Swapping residues in a minibinder against HypA

The target is the hydrogenase maturation factor HypA from Bacteroidota.

Target sequence: MHELSIASALSETVLETGLKGNLVKITRVNIAIGQLAQIVPEIFEFAFRECVRDTIASDAELDIEIINTRLKCRNCLSEFEMPDDSWGCMKCSSTELDIINGKELFVKSIEGEEDGNKNNEEYSRQEPEQG

Starting binder sequence: KRKKINLFKFIRFHDDVIYMATIYHLGDDEITEEEEERMEKKARRALRELVENGGEPIIDDDDGFIFYAYYRRQ

Every structure and binding outcome here comes from prediction, and none from measurement.

The first candidate is R12->D. Binder R12, on the first strand, lies against target K103 and E104 and forms a salt bridge with the latter. The swap is strongly disfavored by the calculation, and the starting design remains the parent sequence. No reliable bound arrangement emerges, but a short carboxylate would plausibly lose arginine's packing and repel target E104.

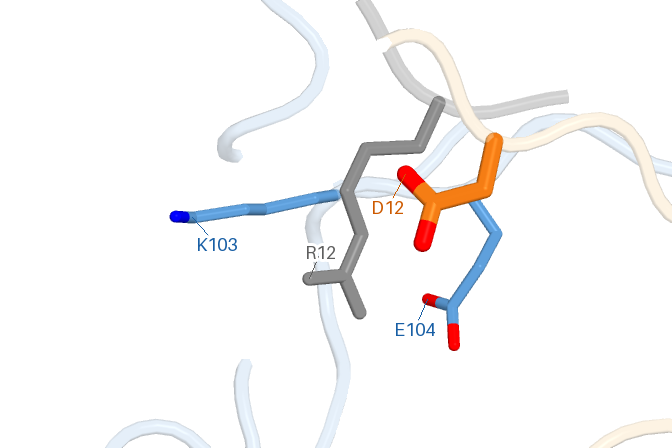
R12->D beside target K103 and E104, with the old side chain gray, the new one orange and target residues blue. Each close-up shows one of several predicted models, with close polar atoms joined by dashes; the description keeps to bonds found in a majority of the models.

Next is K1->R + H14->E. Binder K1 holds target E114 through a backbone hydrogen bond and a salt bridge, while H14 has no consistent partner. The pair is predicted to boost binding and becomes the parent sequence. R1 keeps only the backbone bond, and E14 forms a salt bridge with target K103. That charge pairing may outweigh the bridges lost at binder positions 1 and 12, though neither swap is isolated here.

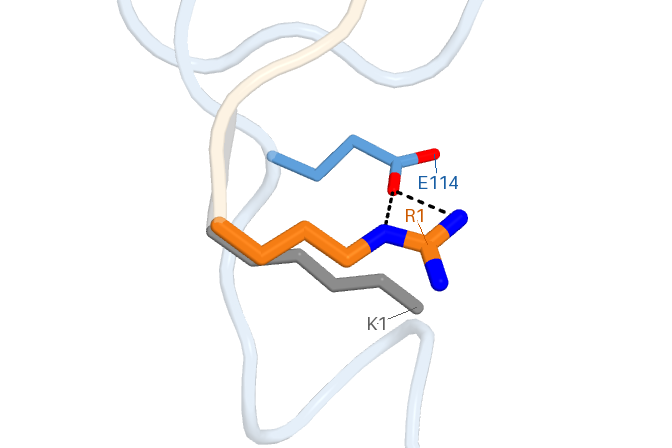
K1->R near target E114.

In N6->Y + F10->I, binder N6 starts out grazing target K108 and S109, and F10 rests on target F106. This candidate is computed to be unfavorable. Y6 stays marginal, and I10 touches target E104 and F106. Losing the contact between two aromatic rings is a possible cause.

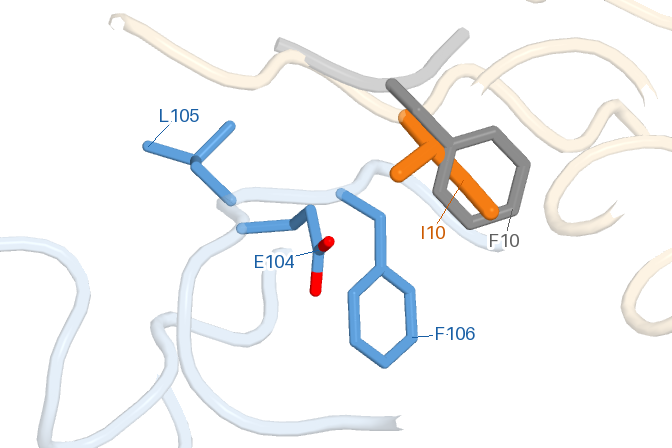
F10->I with target E104, L105 and F106.

R2->K + F10->I removes the same ring from target F106 and also changes binder R2, which only brushes target G112. It is expected to be a much weaker binder than the parent sequence. K2 remains peripheral, and I10 again meets target E104 and F106. Suspicion falls on the shared F10->I, although the contacts do not explain the larger penalty.

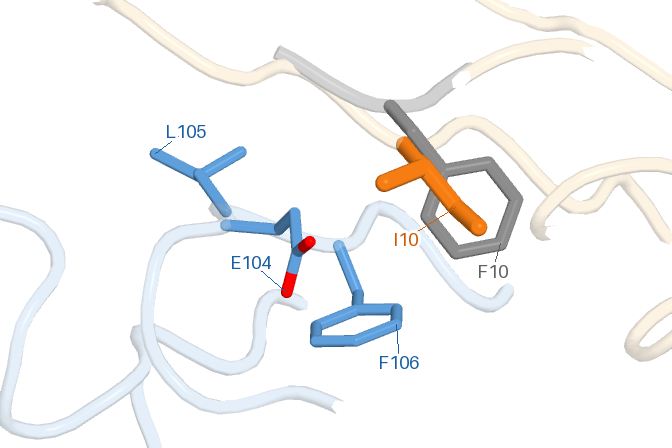
F10->I, from the pair with R2->K, beside target E104, L105 and F106.

K9->S + F13->E replaces a lysine lying on target helix residues L10 and T13, and a phenylalanine that touches target H2 and makes a backbone hydrogen bond to Q38. The calculation favors it, so both swaps are carried forward. S9 gives up the helix contacts but keeps its backbone bond to target V107. E13 hydrogen-bonds to target H2 and S5 and sits against H2 and I6, so a better polar match at the start of that helix may explain the gain.

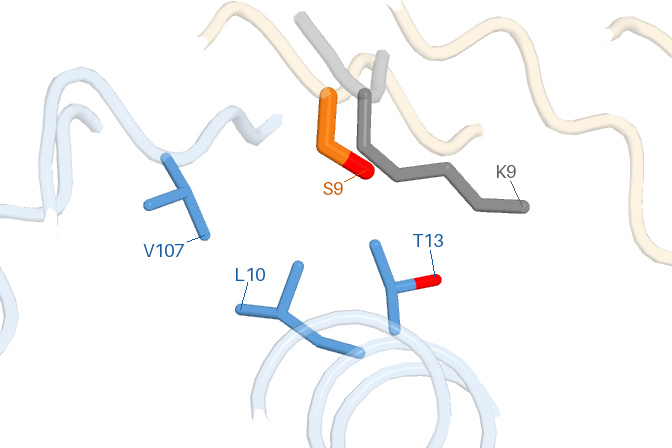
K9->S among target L10, T13 and V107.

L7->Y + S9->F follows. Binder L7 nestles against target V107, S109 and I110, while S9 offers just its backbone bond. The swaps are predicted to weaken binding. Y7 touches target T17 and V107, and F9 reaches L10 and T13, but binder I11 loses target A9 and L10. Two large rings may crowd the space between the binder strand and the target helix.

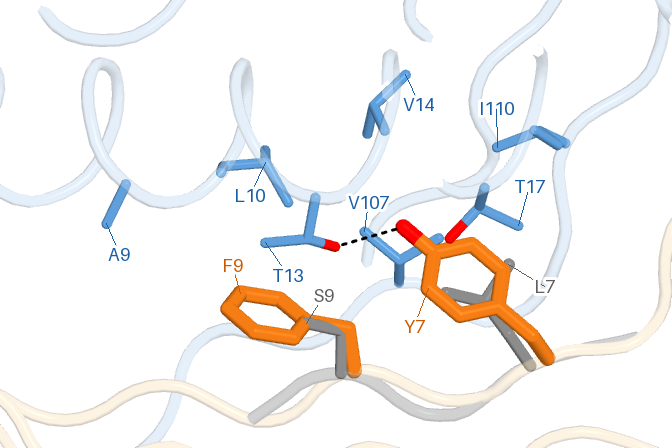
L7->Y + S9->F with target residues including L10, T13, T17, V107 and I110.

I5->V shortens a side chain that contacts target T17, L23 and I110. Predicted binding is essentially unchanged, and the parent sequence stays. V5 loses target T17 but retains L23 and I110, including the backbone bond to I110. A smaller branched hydrophobe apparently does the same job.

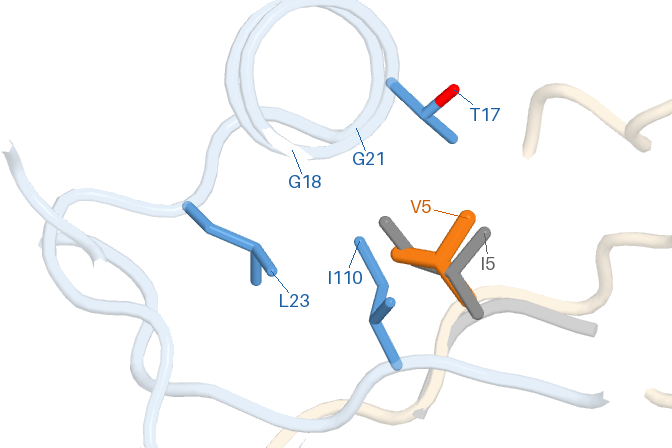
I5->V among target T17, G18, G21, L23 and I110.

With S9->T + D60->E, the outgoing serine pairs with the backbone of target V107, and binder D60, on the third strand, has no lasting target contact. The calculation is about indifferent, so neither swap is kept. T9 preserves the pairing and adds a contact with target T13, while E60 remains unengaged. Either small hydroxyl side chain seems acceptable at position 9.

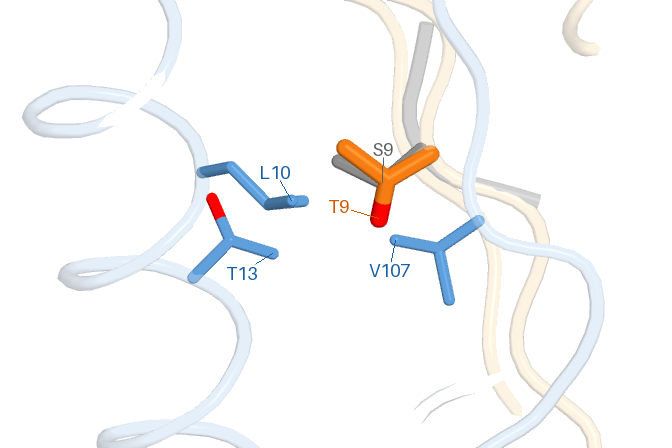
S9->T beside target L10, T13 and V107.

K4->R + I5->E alters neighbors on the first strand: K4 lies along target S109 and E111, and I5 against target T17, L23 and I110. This is predicted to diminish binding sharply. The complex is too uncertain to read new contacts from. A likely cost is placing a charged group among hydrophobic side chains, though K4->R could contribute.

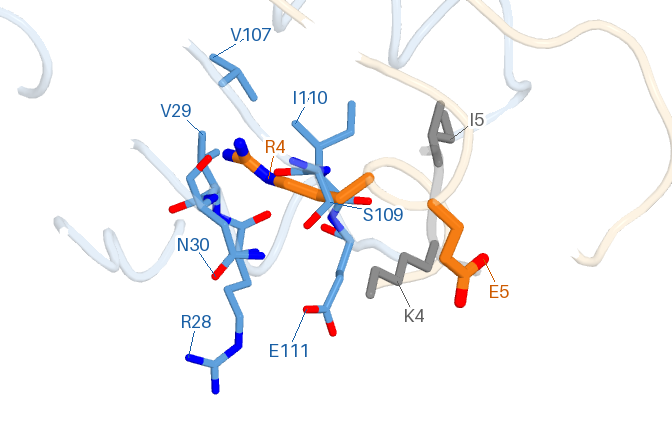
K4->R + I5->E laid onto the parent's pose, with target residues including V107, S109, I110 and E111.

N6->Y now appears alone, at a point where binder N6 has no persistent contact with the target. It is expected to be a stronger binder and becomes the parent sequence. Y6 has no steady partner either, but binder L7 gains target T17 and a backbone bond to S109, and binder F8 meets target K108. Binder E13 loses its hydrogen bond to target S5. Tyrosine suits a strand better than asparagine does, so the benefit may be indirect. This also points to F10->I as the problem in the earlier pair, albeit on a different parent sequence.

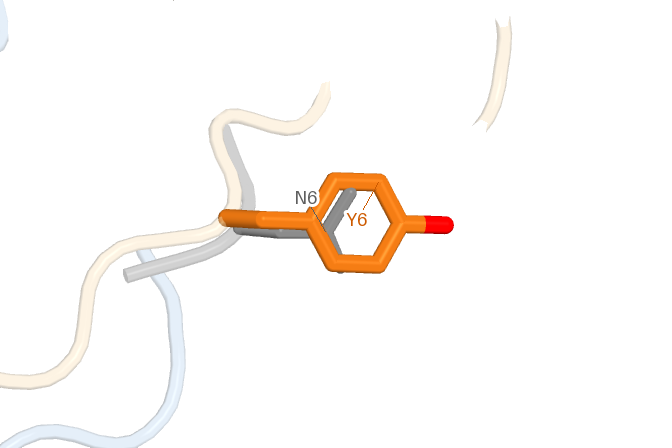
N6->Y, with no target residue near enough to be drawn.

I5->Y + L26->H changes the isoleucine at target T17, L23 and I110, along with a loop leucine resting on target K20. The combination is computed to be highly unfavorable. Y5 touches target G21 and L23, hydrogen-bonds to the G21 backbone, and keeps only its backbone bond with I110. Binder K3 loses its hold on target G21 and L23, and H26 makes no stable contact. The ring may displace K3, but the lost loop contact could matter too.

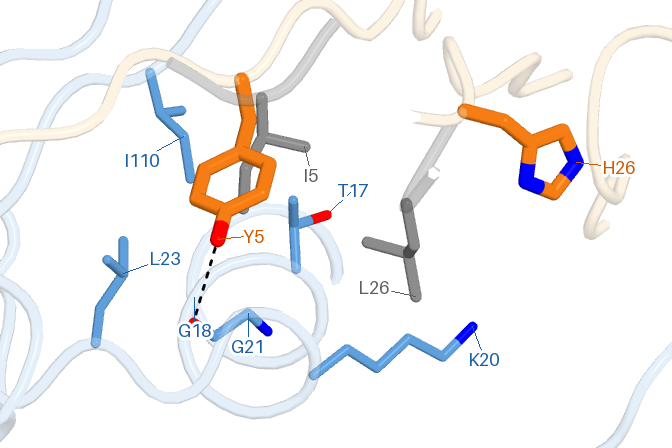
I5->Y + L26->H near target T17, K20, G21, L23 and I110.

On the binder's helix, L47->A + R48->K replaces a leucine leaning on target E104 and an arginine skimming target I99. The calculation disfavors this heavily. Neither new residue engages the target, and binder I18, M20 and R44 lose interactions with target I6, T13 and N101, respectively. Such scattered losses suggest that the helix, perhaps through the bulk of L47, helps position the rest of the binder.

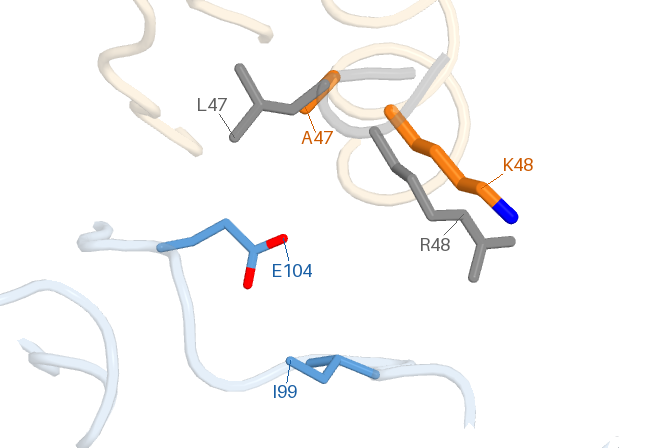
L47->A + R48->K with target I99 and E104.

R1->K + Q74->S involves both ends of the binder, where R1 pairs with the backbone of target E114 and Q74 lightly touches target S5. The computed effect is roughly neutral, leaving the parent sequence in place. Both contacts persist, and binder E13 regains its hydrogen bond to target S5. These terminal side chains probably contribute little.

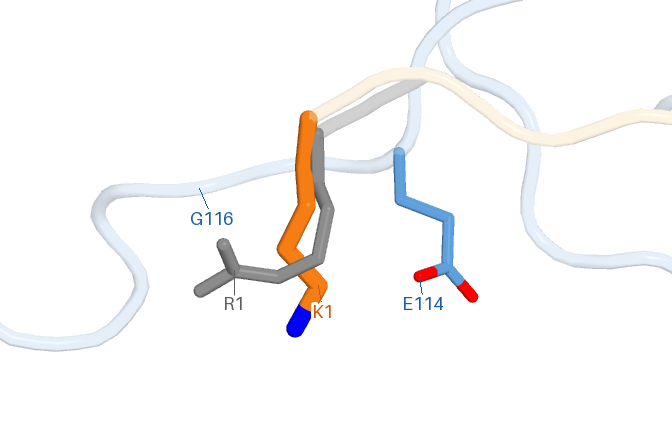
R1->K near target E114 and G116.

In I11->M + L47->F, binder I11 begins against target I6, A9 and L10, with a backbone bond to L105, and binder L47 against target E104. The candidate is expected to be a weaker binder. M11 trades target I6 for T13, and F47 still touches E104. Binder L7 loses target T17 and its backbone bond to S109, so the altered shapes may unsettle the strand. A restored salt bridge from binder R12 to target E104 does not compensate.

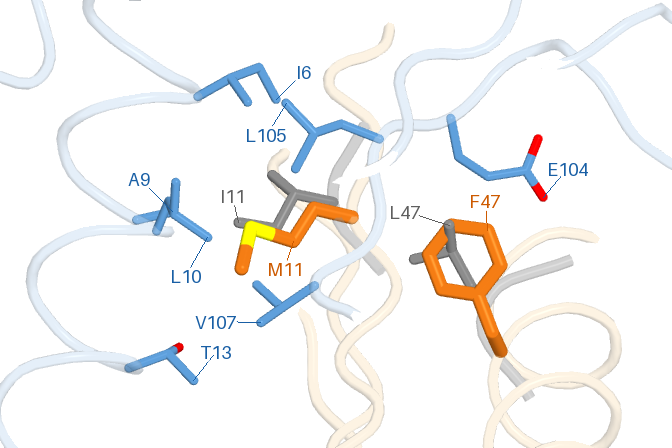
I11->M + L47->F with target residues including I6, A9, L10, T13 and E104.

R1->K by itself changes the residue whose backbone bonds to target E114. It is neither favored nor disfavored by the calculation, and R1 stays. K1 makes the same bond, which needs no particular side chain. By inference, H14->E is the likelier source of the earlier gain with K1->R.

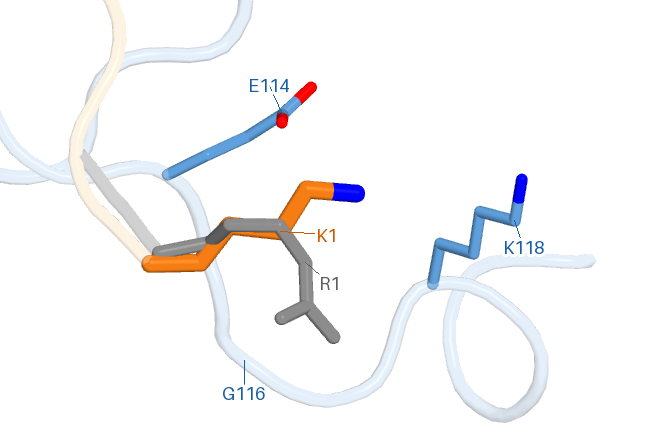
R1->K alongside target E114, G116 and K118.

R12->N replaces the arginine lying against target K103 and E104, close to the like charge of K103. The swap is predicted to diminish binding and is dropped. N12 merely grazes target I6, and binder L7 and R44 lose hydrogen bonds to target S109 and N101, although R44 gains a salt bridge with E104. Arginine's reach seems to matter, and the heavier penalty for aspartate fits an added cost of negative charge.

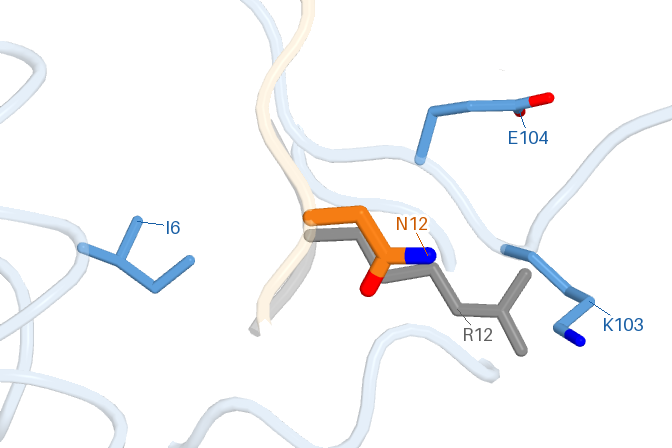
R12->N with target I6, K103 and E104.

The best design overall carries K1->R + N6->Y + K9->S + F13->E + H14->E. It is expected to be a much stronger binder than the start, and its interface is predicted with confidence.

Final binder sequence: RRKKIYLFSFIREEDDVIYMATIYHLGDDEITEEEEERMEKKARRALRELVENGGEPIIDDDDGFIFYAYYRRQ

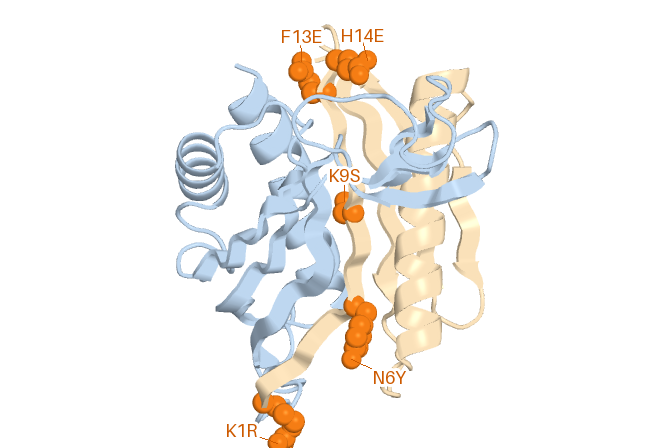
The whole final complex, with the target pale blue, the binder pale orange and side chains that differ from the start as orange spheres.

The predictions favor a binder whose first strand pairs with the target backbone from L105 to E114. Along that strand they prefer moderately sized aliphatic side chains: isoleucine or valine at 5 for target L23 and I110, and probably leucine at 7 and isoleucine at 11. They also favor serine or threonine at 9, a long arginine at 12 beside target K103 and E104, and apparently an aromatic ring at 10 against target F106. Tyrosine at 6 is favored without a steady contact of its own. Glutamates at 13 and 14 both belong to favored pairs; E13 hydrogen-bonds to target H2, whereas the E14 salt bridge is absent from the final model. Beyond the strand, the calculations support keeping binder L26 and L47, though only on the evidence of paired swaps.

The predictions disfavor short polar or acidic residues at binder position 12. They also disfavor candidates that put a negative charge or a large ring at 5, rings at both 7 and 9, or isoleucine at 10.